The target is a bacterial RNA polymerase alpha subunit C-terminal domain-containing protein.

Target sequence: MNSAKEHILSGSSFKTVISPGIRKALVEFWGSEKIVEQPEILADLGPDSISRINRIGRKSLQQIALALDSFGYIDSSHLWLLKRNNGKN

Starting nanobody, numbered sequentially along the chain: QVQLVESGGGLVQPGRSLRLSCAASGYTVSDYAMAWYRQAPGKQRELVASIASSGFTIYADSVKGRFTISRDNGKNTVYLQMNSLKPEDTAVYYCNVRARNYWGQGTQVTVSS

Co-folded model of the target and the binder:
């Protein structure tokens, strides 16, 4: 497989742009470094679940969303963030 | 018909500055996140800097404090100001927006004494 997307989606590169405090909070929540090494996990959890993590505030969530967008794990950081309140009936 | 045109690269000495431009057409740069990536020979493409529609920015550790991403909505253009350039910054620089399947030709930055 010679897809350029596969190289760009490396979880190692993703974690280098997340601030140390946010990374620590995510790792403490998940129990391992995989949450920042495999950013698909964060994208799948969604903004509602992530916003409830201890020490993850509004600016932290914006950083996470922009990083997910920049590495191609979500389509748009802005639209993804808006889904935080849309899962309700 | 979305088009991105990168420009501003060149050959410069270490310690000098360059400003890269990414002029967009076919969409509005302020509606989506925009990012700069770079790829050096024999290495994987890496994220350099990104700017959200809100104006929030992130940077790779290797460029923090030296590079600044910015956006001029009136010109529909995103910039990368690169200060204190090092030989390690030598790469082809690409800008990218939501159309993740498209990588332009990029602009070469070469930092050499």

All structures and binding changes here come from a computer model's assessment of predicted interfaces, and none is measured.

## Mutant 1: F56L/I58L

In the binder's CDR2, F56 rests against the target's Q62 and Q63, and I58 against its V17, Q63, L66 and A67. With leucine at both positions, predicted binding is essentially unchanged, so the starting design remains the parent.

L56 adds the target's L66 to its contacts, while L58 gives up V17. Elsewhere, binder S50 leaves L66 and the framework picks up target residues S10 to S12. These gains and losses may simply cancel.

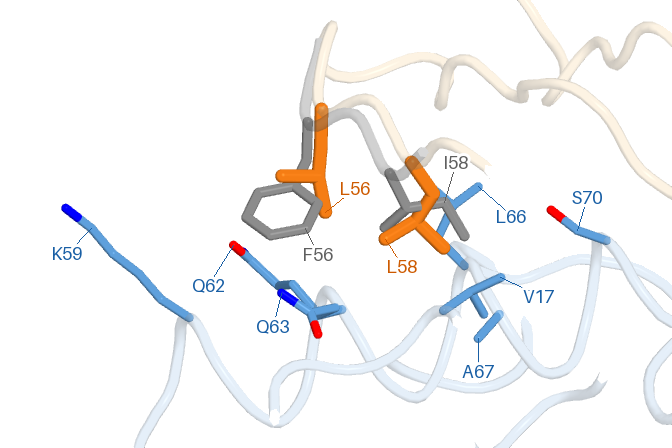
F56L/I58L near target V17, Q62, Q63 and L66, with old side chains gray, new ones orange and target residues blue. Here and below, any dashes link polar atoms that lie close in one sampled model; the text counts only contacts that most of the models share.

## Mutant 2: A33K/A52M

A33, in CDR1, grazes the target's L66 and D69, and A52, in CDR2, lies against L66. This mutant is predicted to bind far more weakly, and the parent stays.

No reliable complex emerges. Lysine could in principle pair with D69, but both replacements put long side chains where only a methyl group sat, so crowding is a plausible cause.

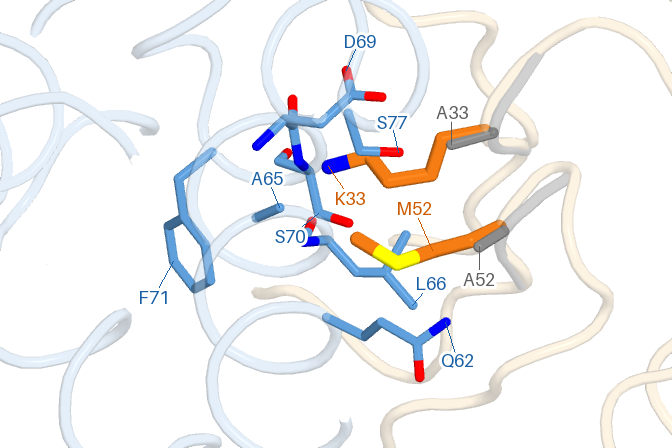
A33K/A52M overlaid on the parent's pose, near target L66 and D69.

## Mutant 3: S54G/I58A/Y59E/N101S

In CDR2, S54 skims the target's Q62, Y59 skims its V17, and I58 covers the patch around V17 and L66. N101, in CDR3, has no lasting contact. Predicted binding is much weaker, and we keep the parent.

The model cannot place this binder with confidence. Shrinking I58 would strip away hydrophobic packing, although the other replacements could share the blame.

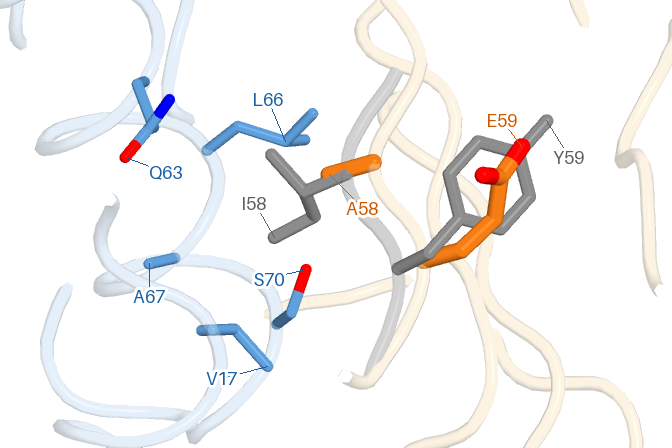
I58A and Y59E on the parent's pose, with target V17, L66 and A67.

## Mutant 4: A52V/F56H

Binder A52 sits against the target's L66, and F56 against its Q62 and Q63. The pair is predicted to diminish binding sharply and is dropped.

There is no dependable pose to inspect. Branched valine may be too wide for the space beside L66, or the more polar histidine may pack less well than phenylalanine.

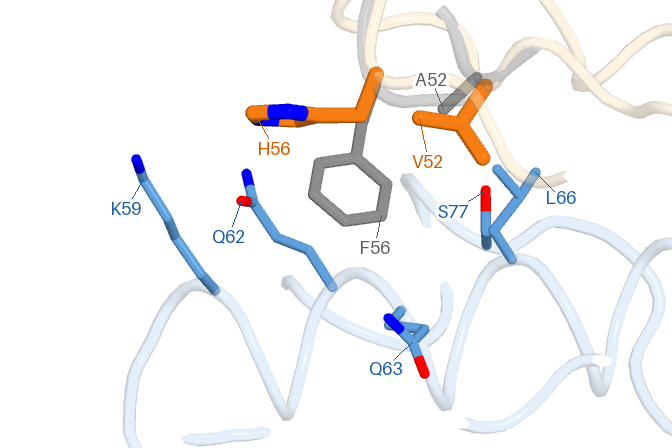
A52V/F56H superimposed on the parent's pose, by target Q62, Q63 and L66.

## Mutant 5: A33S/I51P

A33 lightly touches the target's L66 and D69, while I51, in CDR2, just reaches L66. Predicted binding comes out far weaker, leaving the parent in place.

The placement is uncertain. Proline lacks a backbone NH and fits poorly in a beta strand, so it may distort the segment carrying binder S50 and A52. We cannot judge the serine separately here.

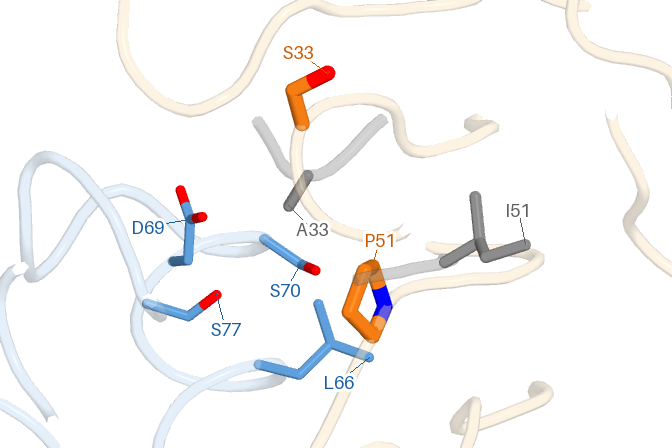
A33S/I51P laid over the parent's pose, near target L66 and D69.

## Mutant 6: F56V/R98N

F56 lies on the target's Q62 and Q63, and R98, in CDR3, hydrogen-bonds to the backbone of its D75. The mutant is predicted to bind more tightly and becomes the parent.

V56 keeps the glutamine contacts, N98 only brushes the target's D69, D75 and S76, and framework Y37 gains packing against target I8. Removing a long arginine may let the binder settle differently, but the contacts do not clearly explain the gain or assign it to either replacement.

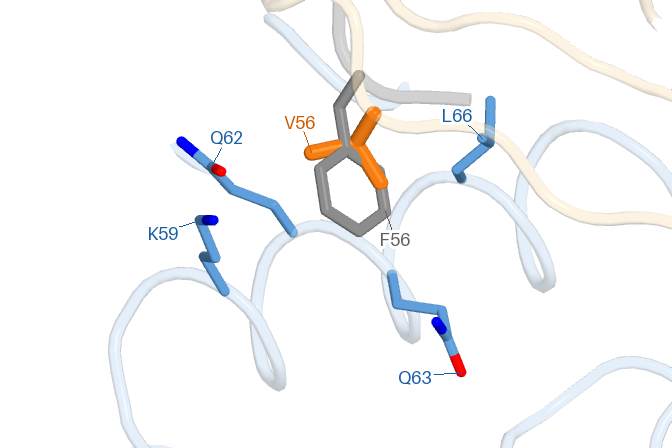
F56V beside target K59, Q62, Q63 and L66.

## Mutant 7: S50D/I58F/Y59M/N98D

In CDR2, S50 contacts the target's L66 and hydrogen-bonds to its S70, I58 fills the neighboring patch, and Y59 grazes target V17. N98 lies loosely by target D69, D75 and S76. Together, the replacements are predicted to diminish binding greatly, so the parent holds.

No convincing arrangement is found. The new aspartates could be repelled by the target's D69 and D75, and phenylalanine may overfill the space at 58.

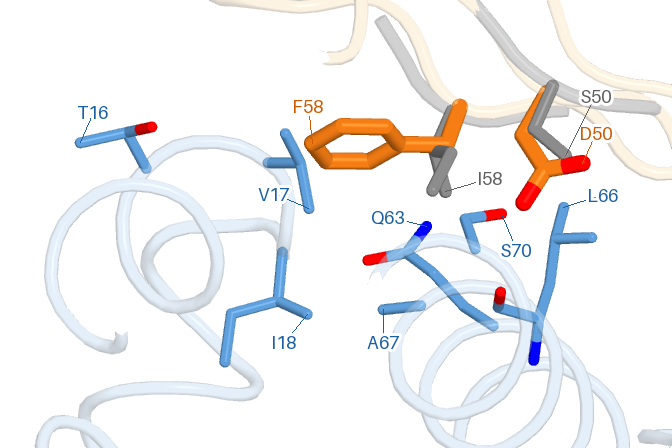
S50D and I58F on the parent's pose, near target V17, L66 and S70.

## Mutant 8: A33S/V56F/A99K/N101L

A33 has glancing contact with the target's L66, D69 and S77, and V56 rests on its Q62 and Q63. A99 and N101, in CDR3, make no consistent contact. Predicted binding is stronger, and this mutant takes over as parent.

S33 now hydrogen-bonds to target D69, which alanine's side chain cannot do. The restored F56 contacts the same glutamines, while K99 and L101 stay clear. In the framework, Y37 and R45 gain packing on target L9, and L47 on V17. The hydroxyl at 33 is an attractive explanation, though it is not tested alone.

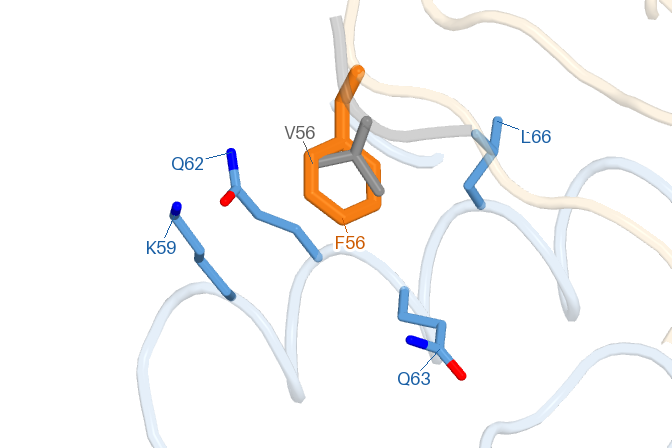
V56F with target K59, Q62, Q63 and L66.

## Mutant 9: S33Y/Y59I

Binder S33 hydrogen-bonds to the target's D69, and Y59 skims its T16 and V17. We get much weaker predicted binding and stay with the parent.

The model offers no trustworthy complex. Tyrosine retains a hydroxyl but carries it on a large ring, probably too far out to reproduce serine's bond. Y59I may also contribute.

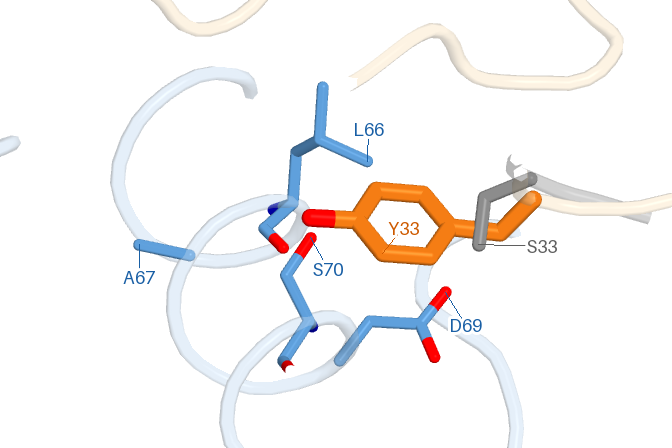
S33Y overlaid on the parent's pose, near target L66, D69 and S70.

## Mutant 10: S33A/K99A

S33 bonds to the target's D69, whereas K99 has no persistent partner. Returning both to alanine is predicted to diminish binding substantially, and the parent is retained.

A33 merely brushes target L66, D69 and S77, A99 makes no steady contact, and binder R45 loses target L9. The missing hydrogen bond is the most direct explanation, although lysine could matter through charge or loop shape.

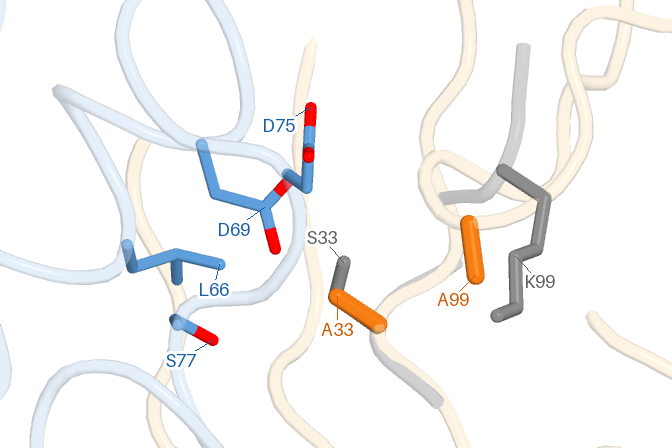
S33A/K99A with the parent laid onto the mutant's pose, near target D69, D75 and S77.

## Mutant 11: S33G/S50L/T57V/Y59R

S33 and S50 hydrogen-bond to the target's D69 and S70, respectively. In CDR2, T57 just reaches target L66, and Y59 grazes T16 and V17. This combination is predicted to bind far more weakly and is set aside.

Its pose is unresolved. Neither glycine nor leucine can supply a serine's side-chain hydrogen bond, and leucine adds bulk near L66, so the center of the interface probably suffers.

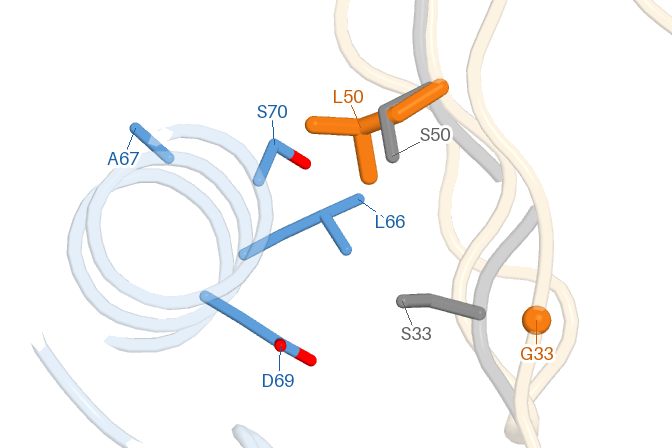
S33G and S50L on the parent's pose, by target L66, D69 and S70.

## Mutant 12: S33A/M34Q/N98R/L101N

S33 bonds to the target's D69, and N98 lightly touches D69 and D75. M34, in CDR1, and L101 have no stable contact. Predicted binding is far weaker, so the parent continues.

The binder shifts. A33 loses the bond, R98 only skims target E6 and D69 to G72, and Q34 and N101 stay unengaged. Binder L47 and I58 leave target V17, and framework D61 loses its backbone hydrogen bond to target T16. The changes near D69 may unseat the far edge of the interface.

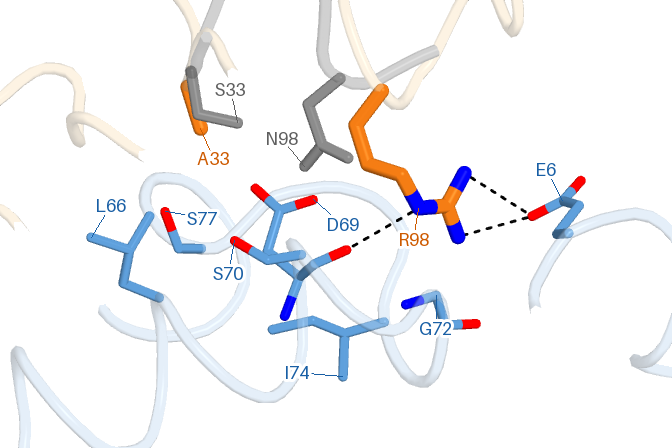
S33A and N98R near target E6, D69, S70 and G72.

## Mutant 13: S33A/M34N/N98G/K99G

Again S33 holds the target's D69 and N98 brushes D69 and D75, while M34 and K99 lack regular partners. The replacements are predicted to diminish binding heavily and are not kept.

A33 cannot make the hydrogen bond, N34 and G98 have no steady contact, and G99 only grazes target D75. Framework packing on target L9 and V17 is lost too. Besides the missing hydroxyl, adjacent glycines may make CDR3 too flexible.

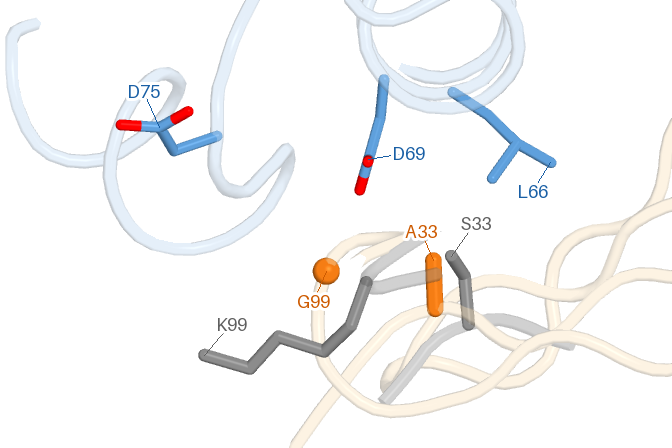
S33A and K99G near target L66, D69 and D75.

## Mutant 14: M34T/R100N

M34 makes no sustained target contact, and R100, in CDR3, lies against the target's G72. These replacements are predicted to boost binding, giving us a new parent.

T34 stays off the target, and N100 barely reaches its K5. The gains appear next door: binder S33 adds a hydrogen bond to target S77, and N98 adds one to the backbone of target I74. Either replacement may act indirectly by positioning its neighbors.

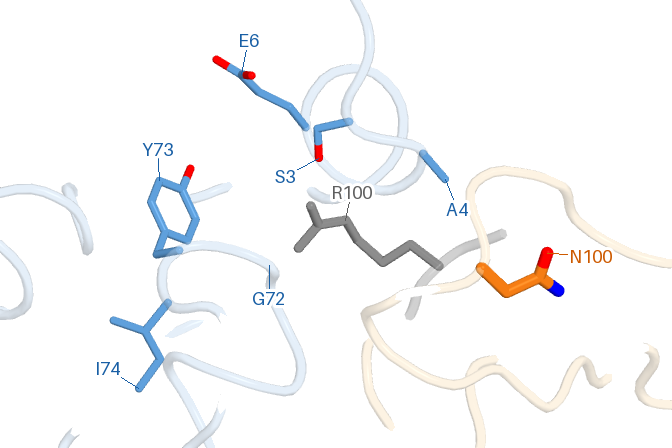
R100N near target E6, G72, Y73 and I74.

## Mutant 15: A52Y/T57I

A52 sits against the target's L66, which T57 only skims. The mutant is predicted to bind much more weakly, and the parent stands.

No credible pose results. As with methionine and valine, a larger residue at 52 accompanies the loss, suggesting little room beside L66, though each comes with another replacement.

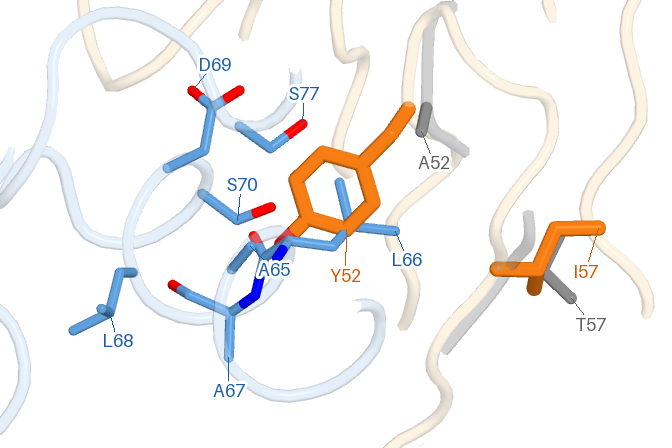
A52Y/T57I superimposed on the parent's pose, near target A65, L66 and D69.

## Mutant 16: S33A/N98Q/K99G/L101N

S33 hydrogen-bonds to the target's D69 and S77, and N98 to D69 and the backbone of I74 and D75. K99 has no steady partner, and L101 grazes target N2. Predicted binding becomes far weaker, and we keep the parent.

The complex cannot be modelled confidently. Alanine removes the hydroxyl, and glutamine's extra methylene may push its amide out of position, disturbing both approaches to D69.

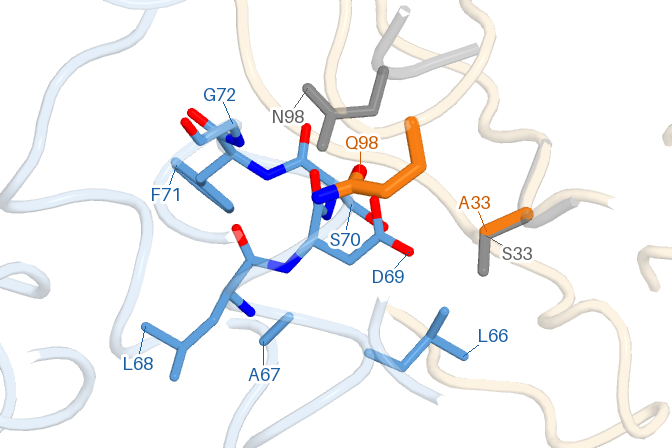
S33A and N98Q on the parent's pose, near target L66, D69 and S70.

## Mutant 17: S50N/Y102K

S50 rests on the target's L66 and hydrogen-bonds to its S70, while Y102, in CDR3, has no consistent contact. This pair is predicted to diminish binding greatly and is not carried forward.

N50 preserves serine's contacts and K102 stays clear, yet the pose moves. Binder S33 loses target S77, and Y37 and R45 lose target L9. The larger asparagine may keep its local bond at the expense of the overall fit, although an indirect effect of lysine is possible.

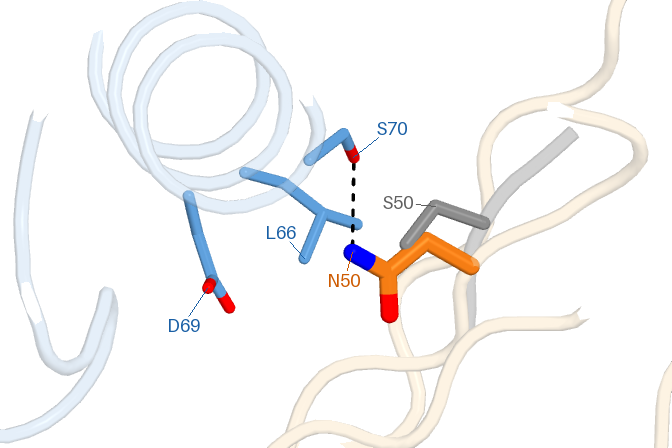
S50N beside target L66, D69 and S70.

## Mutant 18: I51L/I58F

I51 lightly touches the target's L66, and I58 packs among its V17, Q63, L66 and A67. Predicted binding is much weaker, so the parent is unchanged.

The model finds no reliable placement. As in mutant 7, a ring at 58 may be too bulky for this patch, but I51L could also alter the CDR2 strand.

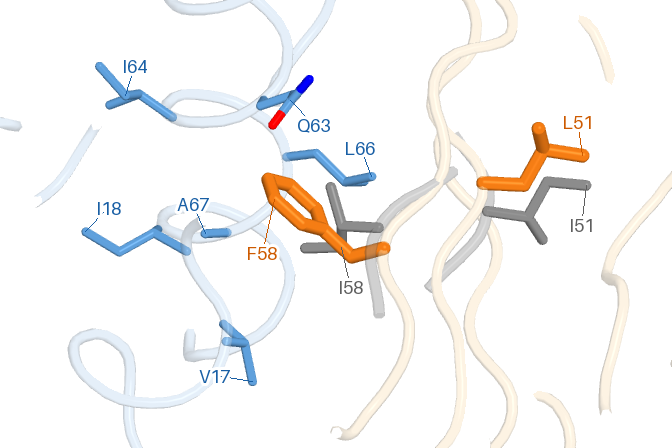
I51L/I58F laid over the parent's pose, near target V17, Q63, L66 and A67.

## What this target wants

The best design overall is mutant 14, which carries A33S/M34T/R98N/A99K/R100N/N101L relative to the start. It has a confidently modelled interface and is predicted to bind far more tightly than the starting nanobody.

Final sequence: QVQLVESGGGLVQPGRSLRLSCAASGYTVSDYSTAWYRQAPGKQRELVASIASSGFTIYADSVKGRFTISRDNGKNTVYLQMNSLKPEDTAVYYCNVNKNLYWGQGTQVTVSS

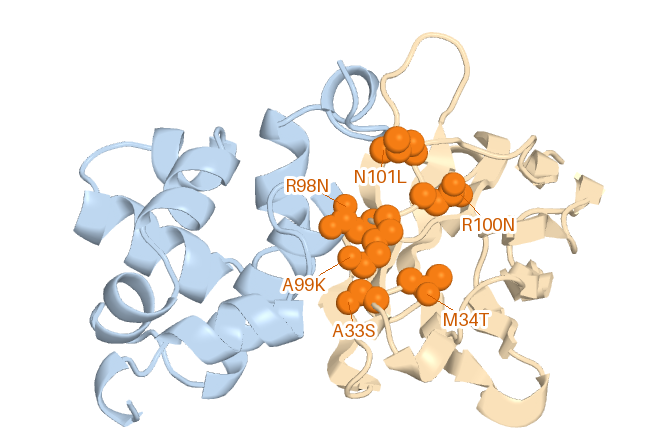
The final complex, with the target pale blue, the binder pale orange and side chains that differ from the start as orange spheres.

The predictions favor small residues facing the target's helix around L66, D69 and S70. Binder S33 bonds to D69 and S77, S50 bonds to S70, and A52 fits against L66. In CDR3, they favor a short amide at 98, reaching target D69 and the backbone of I74 and D75.

Around this center, they favor hydrophobic packing. Binder 58 suits isoleucine or perhaps leucine, and 56 accepts phenylalanine, leucine or valine against target Q62 and Q63. The framework matters too: Y37 and R45 cover target L9, L47 meets V17, S70 and F71, W103 meets K5 and I8, and D61 bonds to T16 and forms a salt bridge with R23.

The predictions disfavor losing the hydroxyl at 33, adding bulk at 33, 50 or 52, alanine or phenylalanine at 58, proline at 51, and acidic residues or glycines near the target's aspartates. Because no replacement is tested alone, these preferences remain inferences from combinations.